The antibody Fv described here covers a surface formed mostly by β-strands, with some adjoining loops, on a DUF4488 domain-containing protein from Chitinophagaceae. Every structure and outcome below comes from computation, and nothing has been measured.

Target: MKRLVIHGFLLLASVTYGYNAGAQKIKISAKNFEGMWQVSMQKNMLKGINGTNDKFTPPRNRDFKVFDANGNFMHFFYMNDRYVQLSRGKIKITSDSTYTEELDKHIGVPPSVKEGHVVFKFLDDDTFLMNWTLNGANGEEIYERVK

Starting design: VH: QVQLQESGAELVRPGASVKLSCKASGYTFTSYLINWVKQRPGQGLEWIGNINPANGNTNYNQKFKDKATLTVDKSSNTAYIQLSSPTSEDSAVYYCTRWGNYFDYWGQGTTLTVSA VL: DIQLTQSPALMSASPGEKVTMTCSASSSVVALYWYQQKPRSSPKPWIYLASKLVSGVPARFSGSGSGTSYSLTISSMEAEDAATYYCQQDLISSSTFGGGTKLELK

The predicted pose of the binder on its target:
Amino acid sequence: MKRLVIHGFLLLASVTYGYNAGAQKIKISAKNFEGMWQVSMQKNMLKGINGTNDKFTPPRNRDFKVFDANGNFMHFFYMNDRYVQLSRGKIKITSDSTYTEELDKHIGVPPSVKEGHVVFKFLDDDTFLMNWTLNGANGEEIYERVK
Amino acid sequence: QVQLQESGAELVRPGASVKLSCKASGYTFTSYLINWVKQRPGQGLEWIGNINPANGNTNYNQKFKDKATLTVDKSSNTAYIQLSSPTSEDSAVYYCTRWGNYFDYWGQGTTLTVSA
Amino acid sequence: DIQLTQSPALMSASPGEKVTMTCSASSSVVALYWYQQKPRSSPKPWIYLASKLVSGVPARFSGSGSGTSYSLTISSMEAEDAATYYCQQDLISSSTFGGGTKLELK
């Protein structure tokens, strides 16, 4: 059972329709993420190299994130004719700009690391900016929906 | 209702480290970034940096990386900015603001005066 | 780092006049915002994602632009619109403000 009731009263930054002035609620749900997304631009921040690329550049590799309507996700690269699954799990939306990833599996982190933190901003229905933090590493990416 | 209450005005001598606070209420503190913005008298807005209260991750404007240190105390829903070795150039109003896709709620600002 | 240049730095308008101010960027902007600030007050969010009005902002305000060129327009100046307006690129990892346009009532 997935419910998006996190903040009681929340001012939504990406709201596309009007609100009553005295009430706030989370407008973003797992359905907004549903589908396949590809990184179009990144500040590629593998652990220990965060900040070595201070501007957005196109990614070296095709980087995909796939969500279902319930917030289950898979994340993989495609590079040199190979798919590499990096992680899978489920998201829990905590505000209109944040979600956590409960990880089933993640390459490159200790098994004891079970949770990633994501800050996001939808620029439109098919484009969002993501800043992620996992195991001390941080990165920022622009995702576009694959058509 | 969302509120960010900043600490009161500070008057400090040059070089005396100072720590300003921003107490959040009316929302889940760990679900939103806190940003800090500087405004000198008669000047524009300068972004200092932000902090994610959920994990303590910070981002800084390079101009302020050696000047400002951002921290949070999750138990008191309070964000802090510490300014090292203040000079007259650090005399300004310091705002905390919540990031909810843009800076949607702002504190009232704390005036810092570094005496000559 | 992106640089945002606002023009003019200072302008005046009489009630009823159309007002337009600009924000030029050194590179394409990912996400562009506008804030209004009155003296001795905190900034207020005003326009988000270049063109969308924050709730409570009067309909006489509009925002437009893309790429490196953006503008804020007031269709008919009112006394309460006298303020300083800042444009901003707001990324999650960084933020940059323009220098501001001070709008005075003439």
């Amino acid at each position: 059972m997935k419910r998006l009731v996190i903040h009681g009263f929340l001012l939504l930054a990406s709201v596309t329709y009007g609100y009553n002035a005295g009430a706030q609620k989370i407008k973003i749900s797992a359905k907004n993420f549903e589908g396949m997304w590809q990184v179009s631009m990144q500040k590629n921040m593998l652990k220990g190299i965060n900040g070595t690329n201070d501007k957005f550049t196109p990614p070296r590799n095709r980087d995909f994130k796939v969500f279902d309507a319930n917030g289950n996700f898979m994340h993989f690269f495609y590079m040199n004719d190979r798919y590499v699954q990096l992680s899978r799990g489920k998201i829990k939306i905590t505000s209109d700009s944040t979600y956590t990833e409960e990880l089933d599996k993640h390459i490159g982190v200790p098994p004891s690391v079970k949770e990633g933190h994501v800050v996001f901003k939808f620029l439109d229905d098919d484009t969002f900016l993501m800043n992620w933090t996992l195991n001390g590493a941080n990165g920022e990416e622009i995702y576009e929906r694959v058509k | 209702q969302v509120q960010l209450q900043e600490s009161g005005a500070e008057l400090v001598r040059p070089g005396a480290s100072v720590k300003l606070s921003c107490k959040a209420s009316g929302y889940t503190f760990t679900s939103y970034l806190i940003n800090w913005v500087k405004q000198r008298p008669g000047q524009g807005l300068e972004w200092i940096g932000n902090i994610n209260p959920a994990n303590g991750n910070t981002n800084y404007n390079q101009k302020f990386k050696d000047k400002a240190t951002l921290t949070v105390d999750k138990s008191s829903n309070t964000a802090y900015i510490q300014l090292s070795s203040p000079t007259s150039e650090d005399s300004a109003v310091y705002y905390c603001t919540r990031w909810g896709n843009y800076f949607d709620y702002w504190g009232q600002g704390t005036t810092l005066t570094v005496s000559a | 780092d992106i640089q945002l240049t606002q023009s003019p730095a200072l302008m005046s308008a009489s009630p009823g006049e159309k007002v337009t101010m600009t924000c030029s960027a050194s590179s394409s902007v990912v996400a562009l915002y506008w804030y209004q600030q009155k003296p001795r007050s905190s900034p207020k969010p005003w326009i988000y994602l270049a063109s969308k009005l924050v709730s409570g902002v009067p309909a006489r305000f509009s925002g437009s632009g893309s790429g490196t060129s953006y503008s804020l327009t007031i269709s008919s100046m009112e006394a309460e619109d006298a303020a300083t307006y800042y444009c901003q690129q707001d990324l999650i990892s960084s933020s940059t403000f323009g220098g501001g346009t001070k709008l005075e009532l003439k």

Residues are numbered sequentially along each chain, not by an antibody scheme.

## Heavy-chain A54L and light-chain I92Y

Q: Do heavy-chain A54L and light-chain I92Y undermine what the starting design does well?

A: Yes, predicted binding falls sharply. In CDR-L3, light-chain I92 rests against target V119, F120, L129, M130 and N131, while heavy-chain A54 in CDR-H2 only grazes target H117. The variant cannot be placed reliably. Added bulk may be responsible, but neither swap is isolated, and both are dropped.

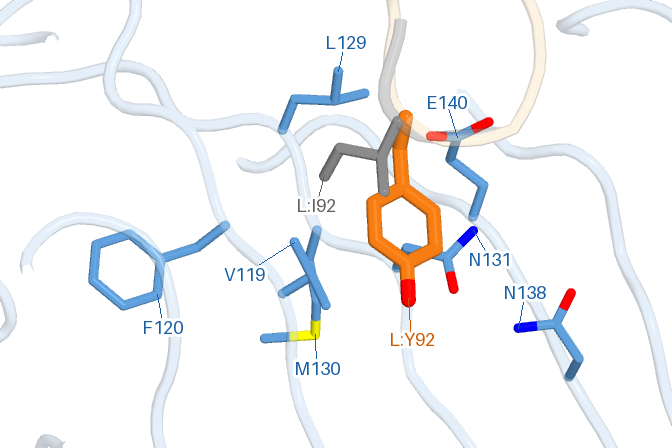
Light-chain I92Y overlaid on the earlier pose, with the old side chain gray, the new one orange, and target residues including V119, F120 and L129 blue. Dashes in these pictures mark polar contacts in a single prediction; the text counts only contacts that most of the models share.

## Heavy-chain L33V

Q: Assume heavy-chain L33V is introduced. Is binding predicted to drop?

A: No, it is predicted to rise. This CDR-H1 residue lies against target V119 before and after. The shorter valine may fit that hydrophobic contact more comfortably, though the contacts show no clear cause. This variant becomes the running best.

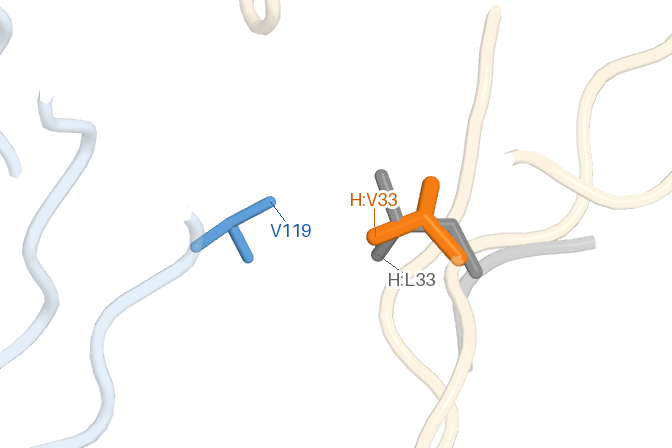
Heavy-chain L33V beside target V119.

## Heavy-chain N55A and N57Y

Q: Could you say whether heavy-chain N55A with N57Y is a favourable change?

A: Yes, it is predicted to be favourable. Both CDR-H2 asparagines only skim the surface, whereas the alanine settles against target H117 and T133, and the tyrosine against target T133 and N138. Trading loosely engaged amides for closer packing probably helps, though the credit cannot be divided. Both swaps are carried forward.

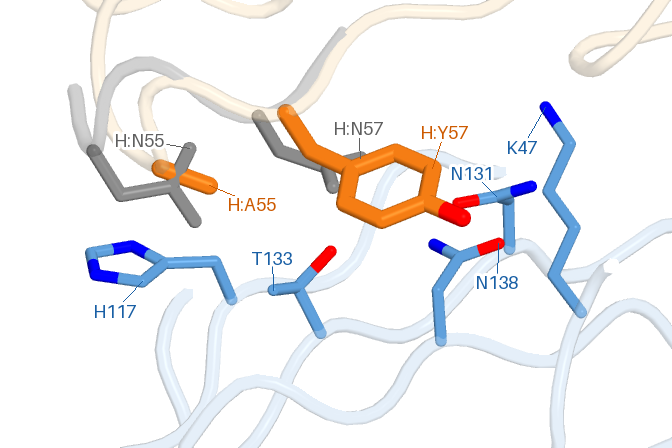
Heavy-chain N55A and N57Y near target H117, T133 and N138.

## Light-chain L49Y

Q: Would light-chain L49Y hurt how this binder sticks to the target?

A: Yes, it is predicted to hurt badly. The CDR-L2 leucine leans on target L123. Tyrosine instead hydrogen-bonds to the backbone of target F122, and light-chain Y33 loses its packing against target K121. The new bond apparently cannot repay the lost packing, so leucine stays.

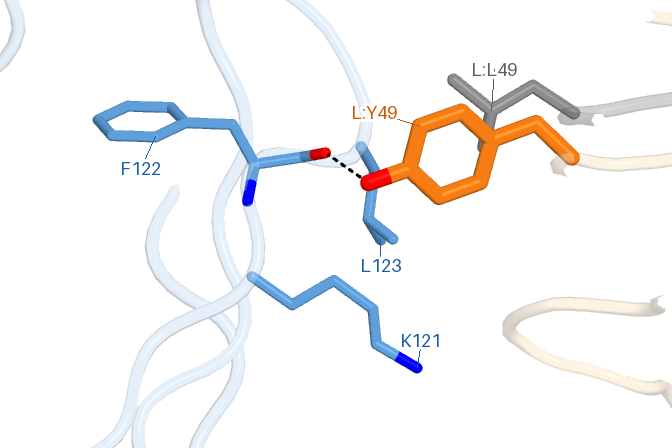
Light-chain L49Y with target K121, F122 and L123.

## Heavy-chain A55N and light-chain I92F

Q: Do heavy-chain A55N and light-chain I92F undermine the running best?

A: Yes, severely in the prediction, and no dependable pose emerges. The first swap removes the alanine lying against target H117 and T133. The second puts a ring where isoleucine meets the target strands, possibly crowding them. Either could contribute, and neither is kept.

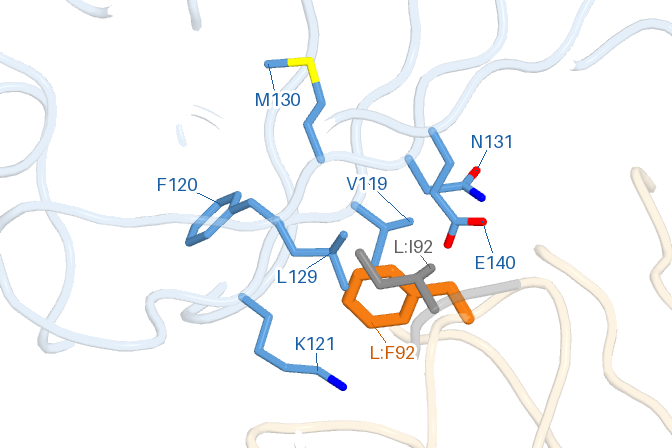
Light-chain I92F among target V119, F120, L129 and N131.

## Light-chain S94T

Q: Assume light-chain S94T is introduced. Is binding predicted to drop?

A: Yes, it is predicted to drop. Serine and threonine alike only brush target K43, but the binder shifts. Light-chain I92 loses its contact with target M130 and its backbone hydrogen bond to target E140, while heavy-chain S31 gains packing with target T94, and light-chain V30 with target L123. The cost seems indirect, and serine stays.

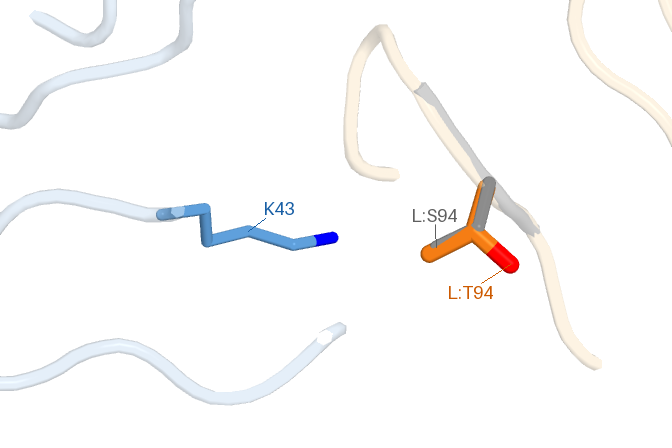
Light-chain S94T near target K43, with the old binder overlaid on the new pose.

## Light-chain S93Q

Q: Could you say whether light-chain S93Q is favourable for binding?

A: No, it is predicted to be strongly unfavourable. This CDR-L3 serine hydrogen-bonds to target K43 and E140. Glutamine keeps the backbone bond to target E140 and lies against that residue, but its side chain bonds to target N138 instead. Light-chain I92 also loses touch with target M130. A short hydroxyl, able to donate and accept, probably suits the charged pair better, and serine is retained.

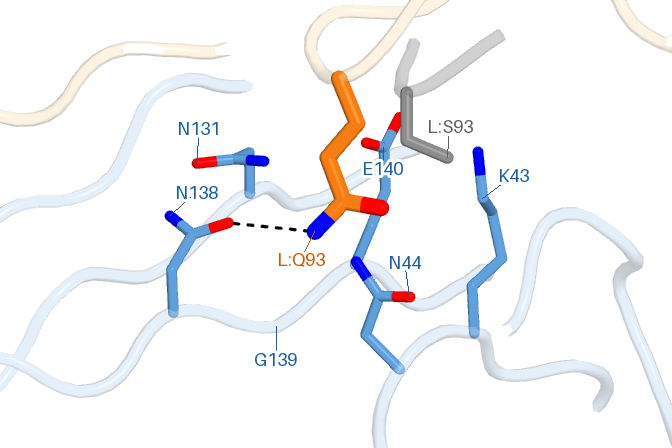
Light-chain S93Q with target K43, N138 and E140.

## Light-chain S93Y

Q: Would light-chain S93Y hurt the binder's hold?

A: Yes, it is expected to hurt greatly, and the variant has no trustworthy placement. Tyrosine has a hydroxyl too, but its ring probably holds it too far out to reproduce serine's bonds to target K43 and E140. The swap is dropped.

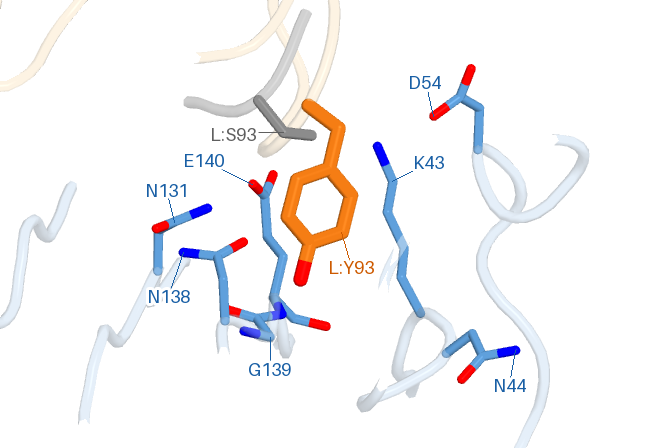
Light-chain S93Y overlaid on the earlier pose, near target K43 and E140.

## Heavy-chain R98S

Q: Does heavy-chain R98S undermine what the running best does well?

A: Yes, the predicted loss is large. The arginine has no lasting contact with the target, whereas serine hydrogen-bonds to target K25 in a shifted pose. CDR-H1 gains contacts with target K25, I26 and S97, but heavy-chain S31 loses its hydrogen bonds to target T94, S95 and T98. Arginine may support the loops from the base of CDR-H3, and it stays.

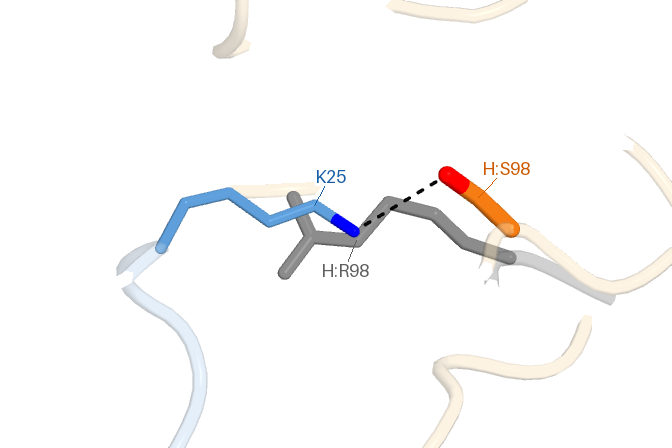
Heavy-chain R98S near target K25, with the old binder overlaid on the new pose.

## Light-chain Y33F and S93M

Q: Assume light-chain Y33F and S93M are introduced. Is binding predicted to drop?

A: Yes, it is predicted to drop steeply. Each swap removes a hydroxyl. Phenylalanine in CDR-L1 still touches target K121 but cannot hydrogen-bond to it. Methionine rests on target E140 and keeps the backbone bond, but lacks serine's side-chain bonds to target K43 and E140. The binder also moves. Lost polar contacts are a likely cause, with each swap's share unknown, and both are discarded.

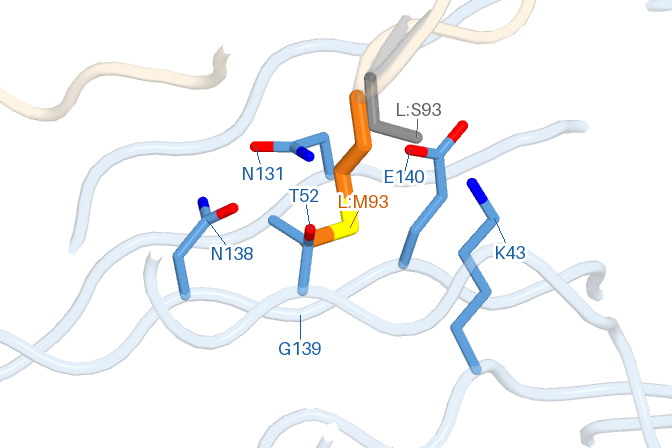
Light-chain S93M with target K43, N138 and E140.

## Heavy-chain Y32L

Q: Could you say whether heavy-chain Y32L is favourable?

A: No, it is predicted to be very unfavourable. The CDR-H1 tyrosine presses against target S95, while leucine hardly reaches target S95 and S97. Neighbouring heavy-chain S31 also loses its bond to the backbone of target T94. The broad ring may seat this loop, and it is kept.

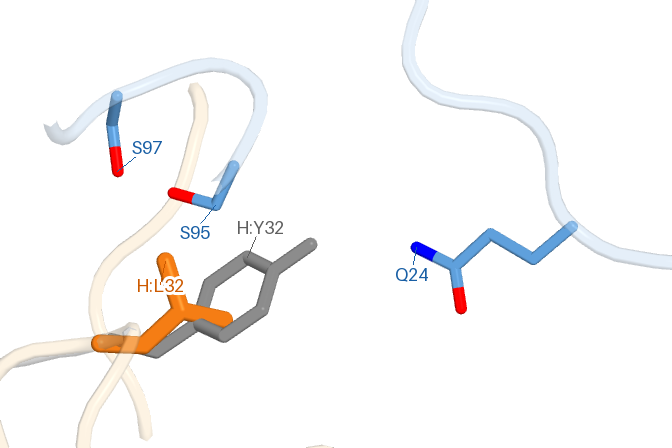
Heavy-chain Y32L with target Q24, S95 and S97.

## Light-chain L49V and S93Q

Q: Would light-chain L49V with S93Q hurt how the binder sticks?

A: Yes, the pair is predicted to hurt. Valine preserves the contact with target L123, while glutamine again trades side-chain bonds to target K43 and E140 for bonding to target N138. The loss is milder than with light-chain S93Q alone, so valine may compensate partly, though the contacts do not show how. Neither swap is kept.

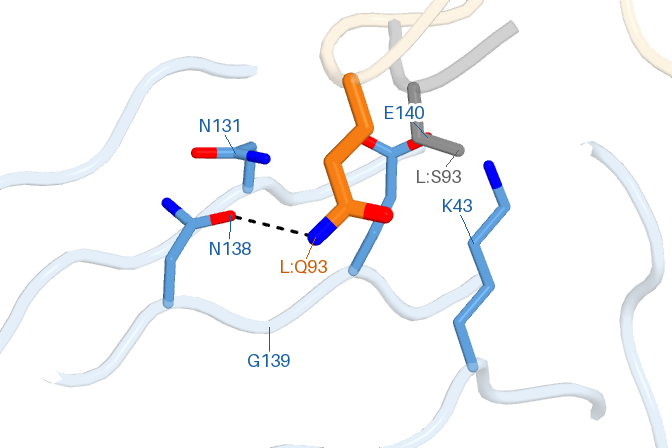
Light-chain S93Q beside target K43, N138 and E140.

## Heavy-chain S31G and light-chain I92R

Q: Do heavy-chain S31G and light-chain I92R undermine the running best?

A: Yes, modelled binding is far worse, and the pose is uncertain. Glycine removes the hydroxyl that bonds to the backbone of target T94. Arginine brings length and charge to the largely hydrophobic patch around target V119 and L129. Either could be costly, and both are dropped.

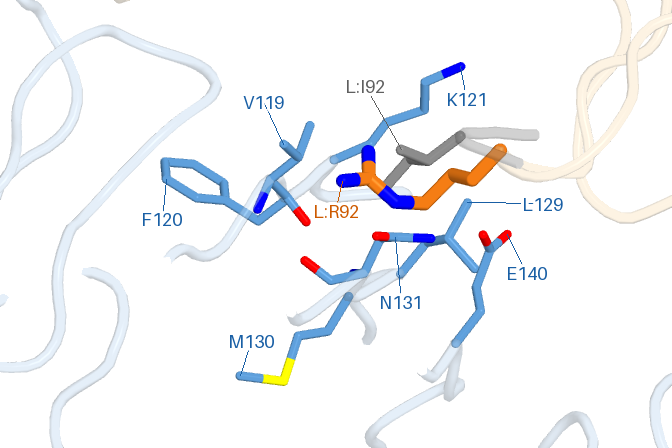
Light-chain I92R overlaid on the earlier pose, near target V119, K121 and L129.

## Heavy-chain Y105L

Q: Assume heavy-chain Y105L is introduced. Is binding predicted to drop?

A: No, it is predicted to stay about level. Neither side chain at this CDR-H3 position holds a contact with the target, which may explain the tolerance. Heavy-chain S31 gains packing with target T94 without evident benefit, and the running best is unchanged.

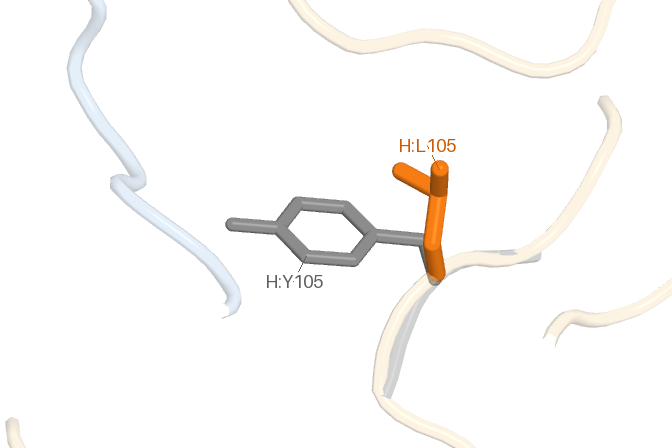
Heavy-chain Y105L, with the old binder overlaid on the new pose and no target residue close enough to draw.

## Heavy-chain W99L

Q: Could you say whether heavy-chain W99L is favourable for binding?

A: Yes, it is predicted to be favourable. The CDR-H3 tryptophan lies across target S97, V119 and K121. With leucine, that packing gives way to a backbone hydrogen bond to target S97, and heavy-chain S31 closes against target T94. Light-chain I92 loses its contact with target M130 and its backbone bond to target E140. A smaller residue may let the heavy chain settle better, though the contacts do not fully explain the gain. The swap is kept.

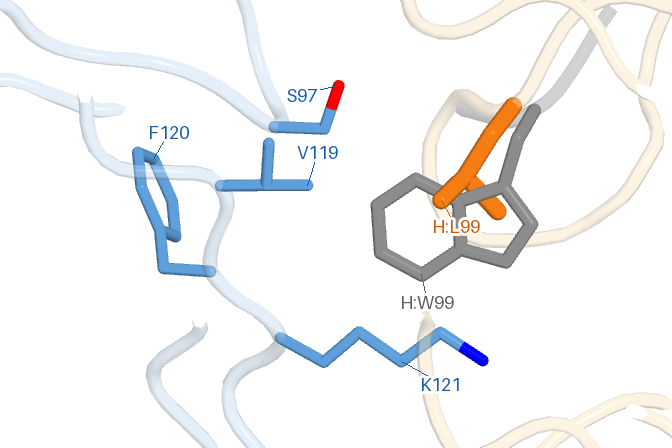
Heavy-chain W99L with target S97, V119, F120 and K121.

## The overall best

The best design carries heavy-chain L33V, N55A, N57Y and W99L, with the light chain unchanged. It is predicted to bind far better than the start, through a confidently modelled interface.

Final design: VH: QVQLQESGAELVRPGASVKLSCKASGYTFTSYVINWVKQRPGQGLEWIGNINPAAGYTNYNQKFKDKATLTVDKSSNTAYIQLSSPTSEDSAVYYCTRLGNYFDYWGQGTTLTVSA VL: DIQLTQSPALMSASPGEKVTMTCSASSSVVALYWYQQKPRSSPKPWIYLASKLVSGVPARFSGSGSGTSYSLTISSMEAEDAATYYCQQDLISSSTFGGGTKLELK

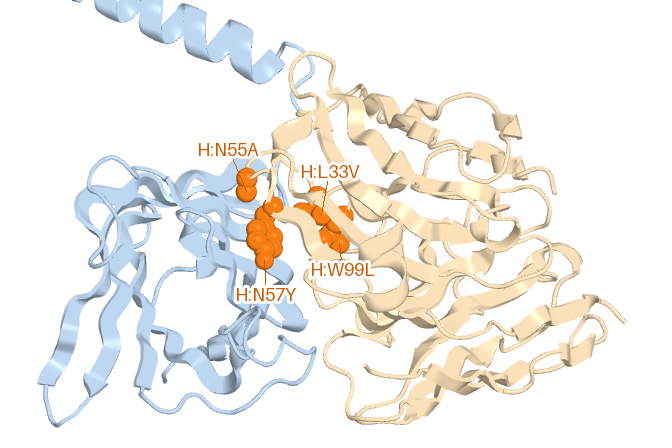
The final complex, with the target pale blue, the binder pale orange, and side chains that differ from the start as orange spheres.

## What this target wants

In the light chain, the predictions favour a compact hydrophobic residue at 92 against target V119, F120 and L129, and a small hydroxyl at 93 for target K43 and E140. Light-chain Y33 hydrogen-bonds to target K121, light-chain D90 forms a salt bridge with it, and an aliphatic residue at light-chain 49 suits target L123.

In the heavy chain, they favour keeping S31 and Y32 against target T94 and S95. They also prefer modest aliphatic side chains at heavy-chain 33 and 99, and heavy-chain A55 together with Y57 over target H117, T133 and N138.

The predictions argue against enlarging light-chain S93 or S94, putting tyrosine at light-chain 49, or replacing heavy-chain Y32 with leucine. Heavy-chain R98 appears worth keeping despite its lack of steady contact. Aromatic or positively charged residues at light-chain 92 look risky, though each appears only alongside another swap.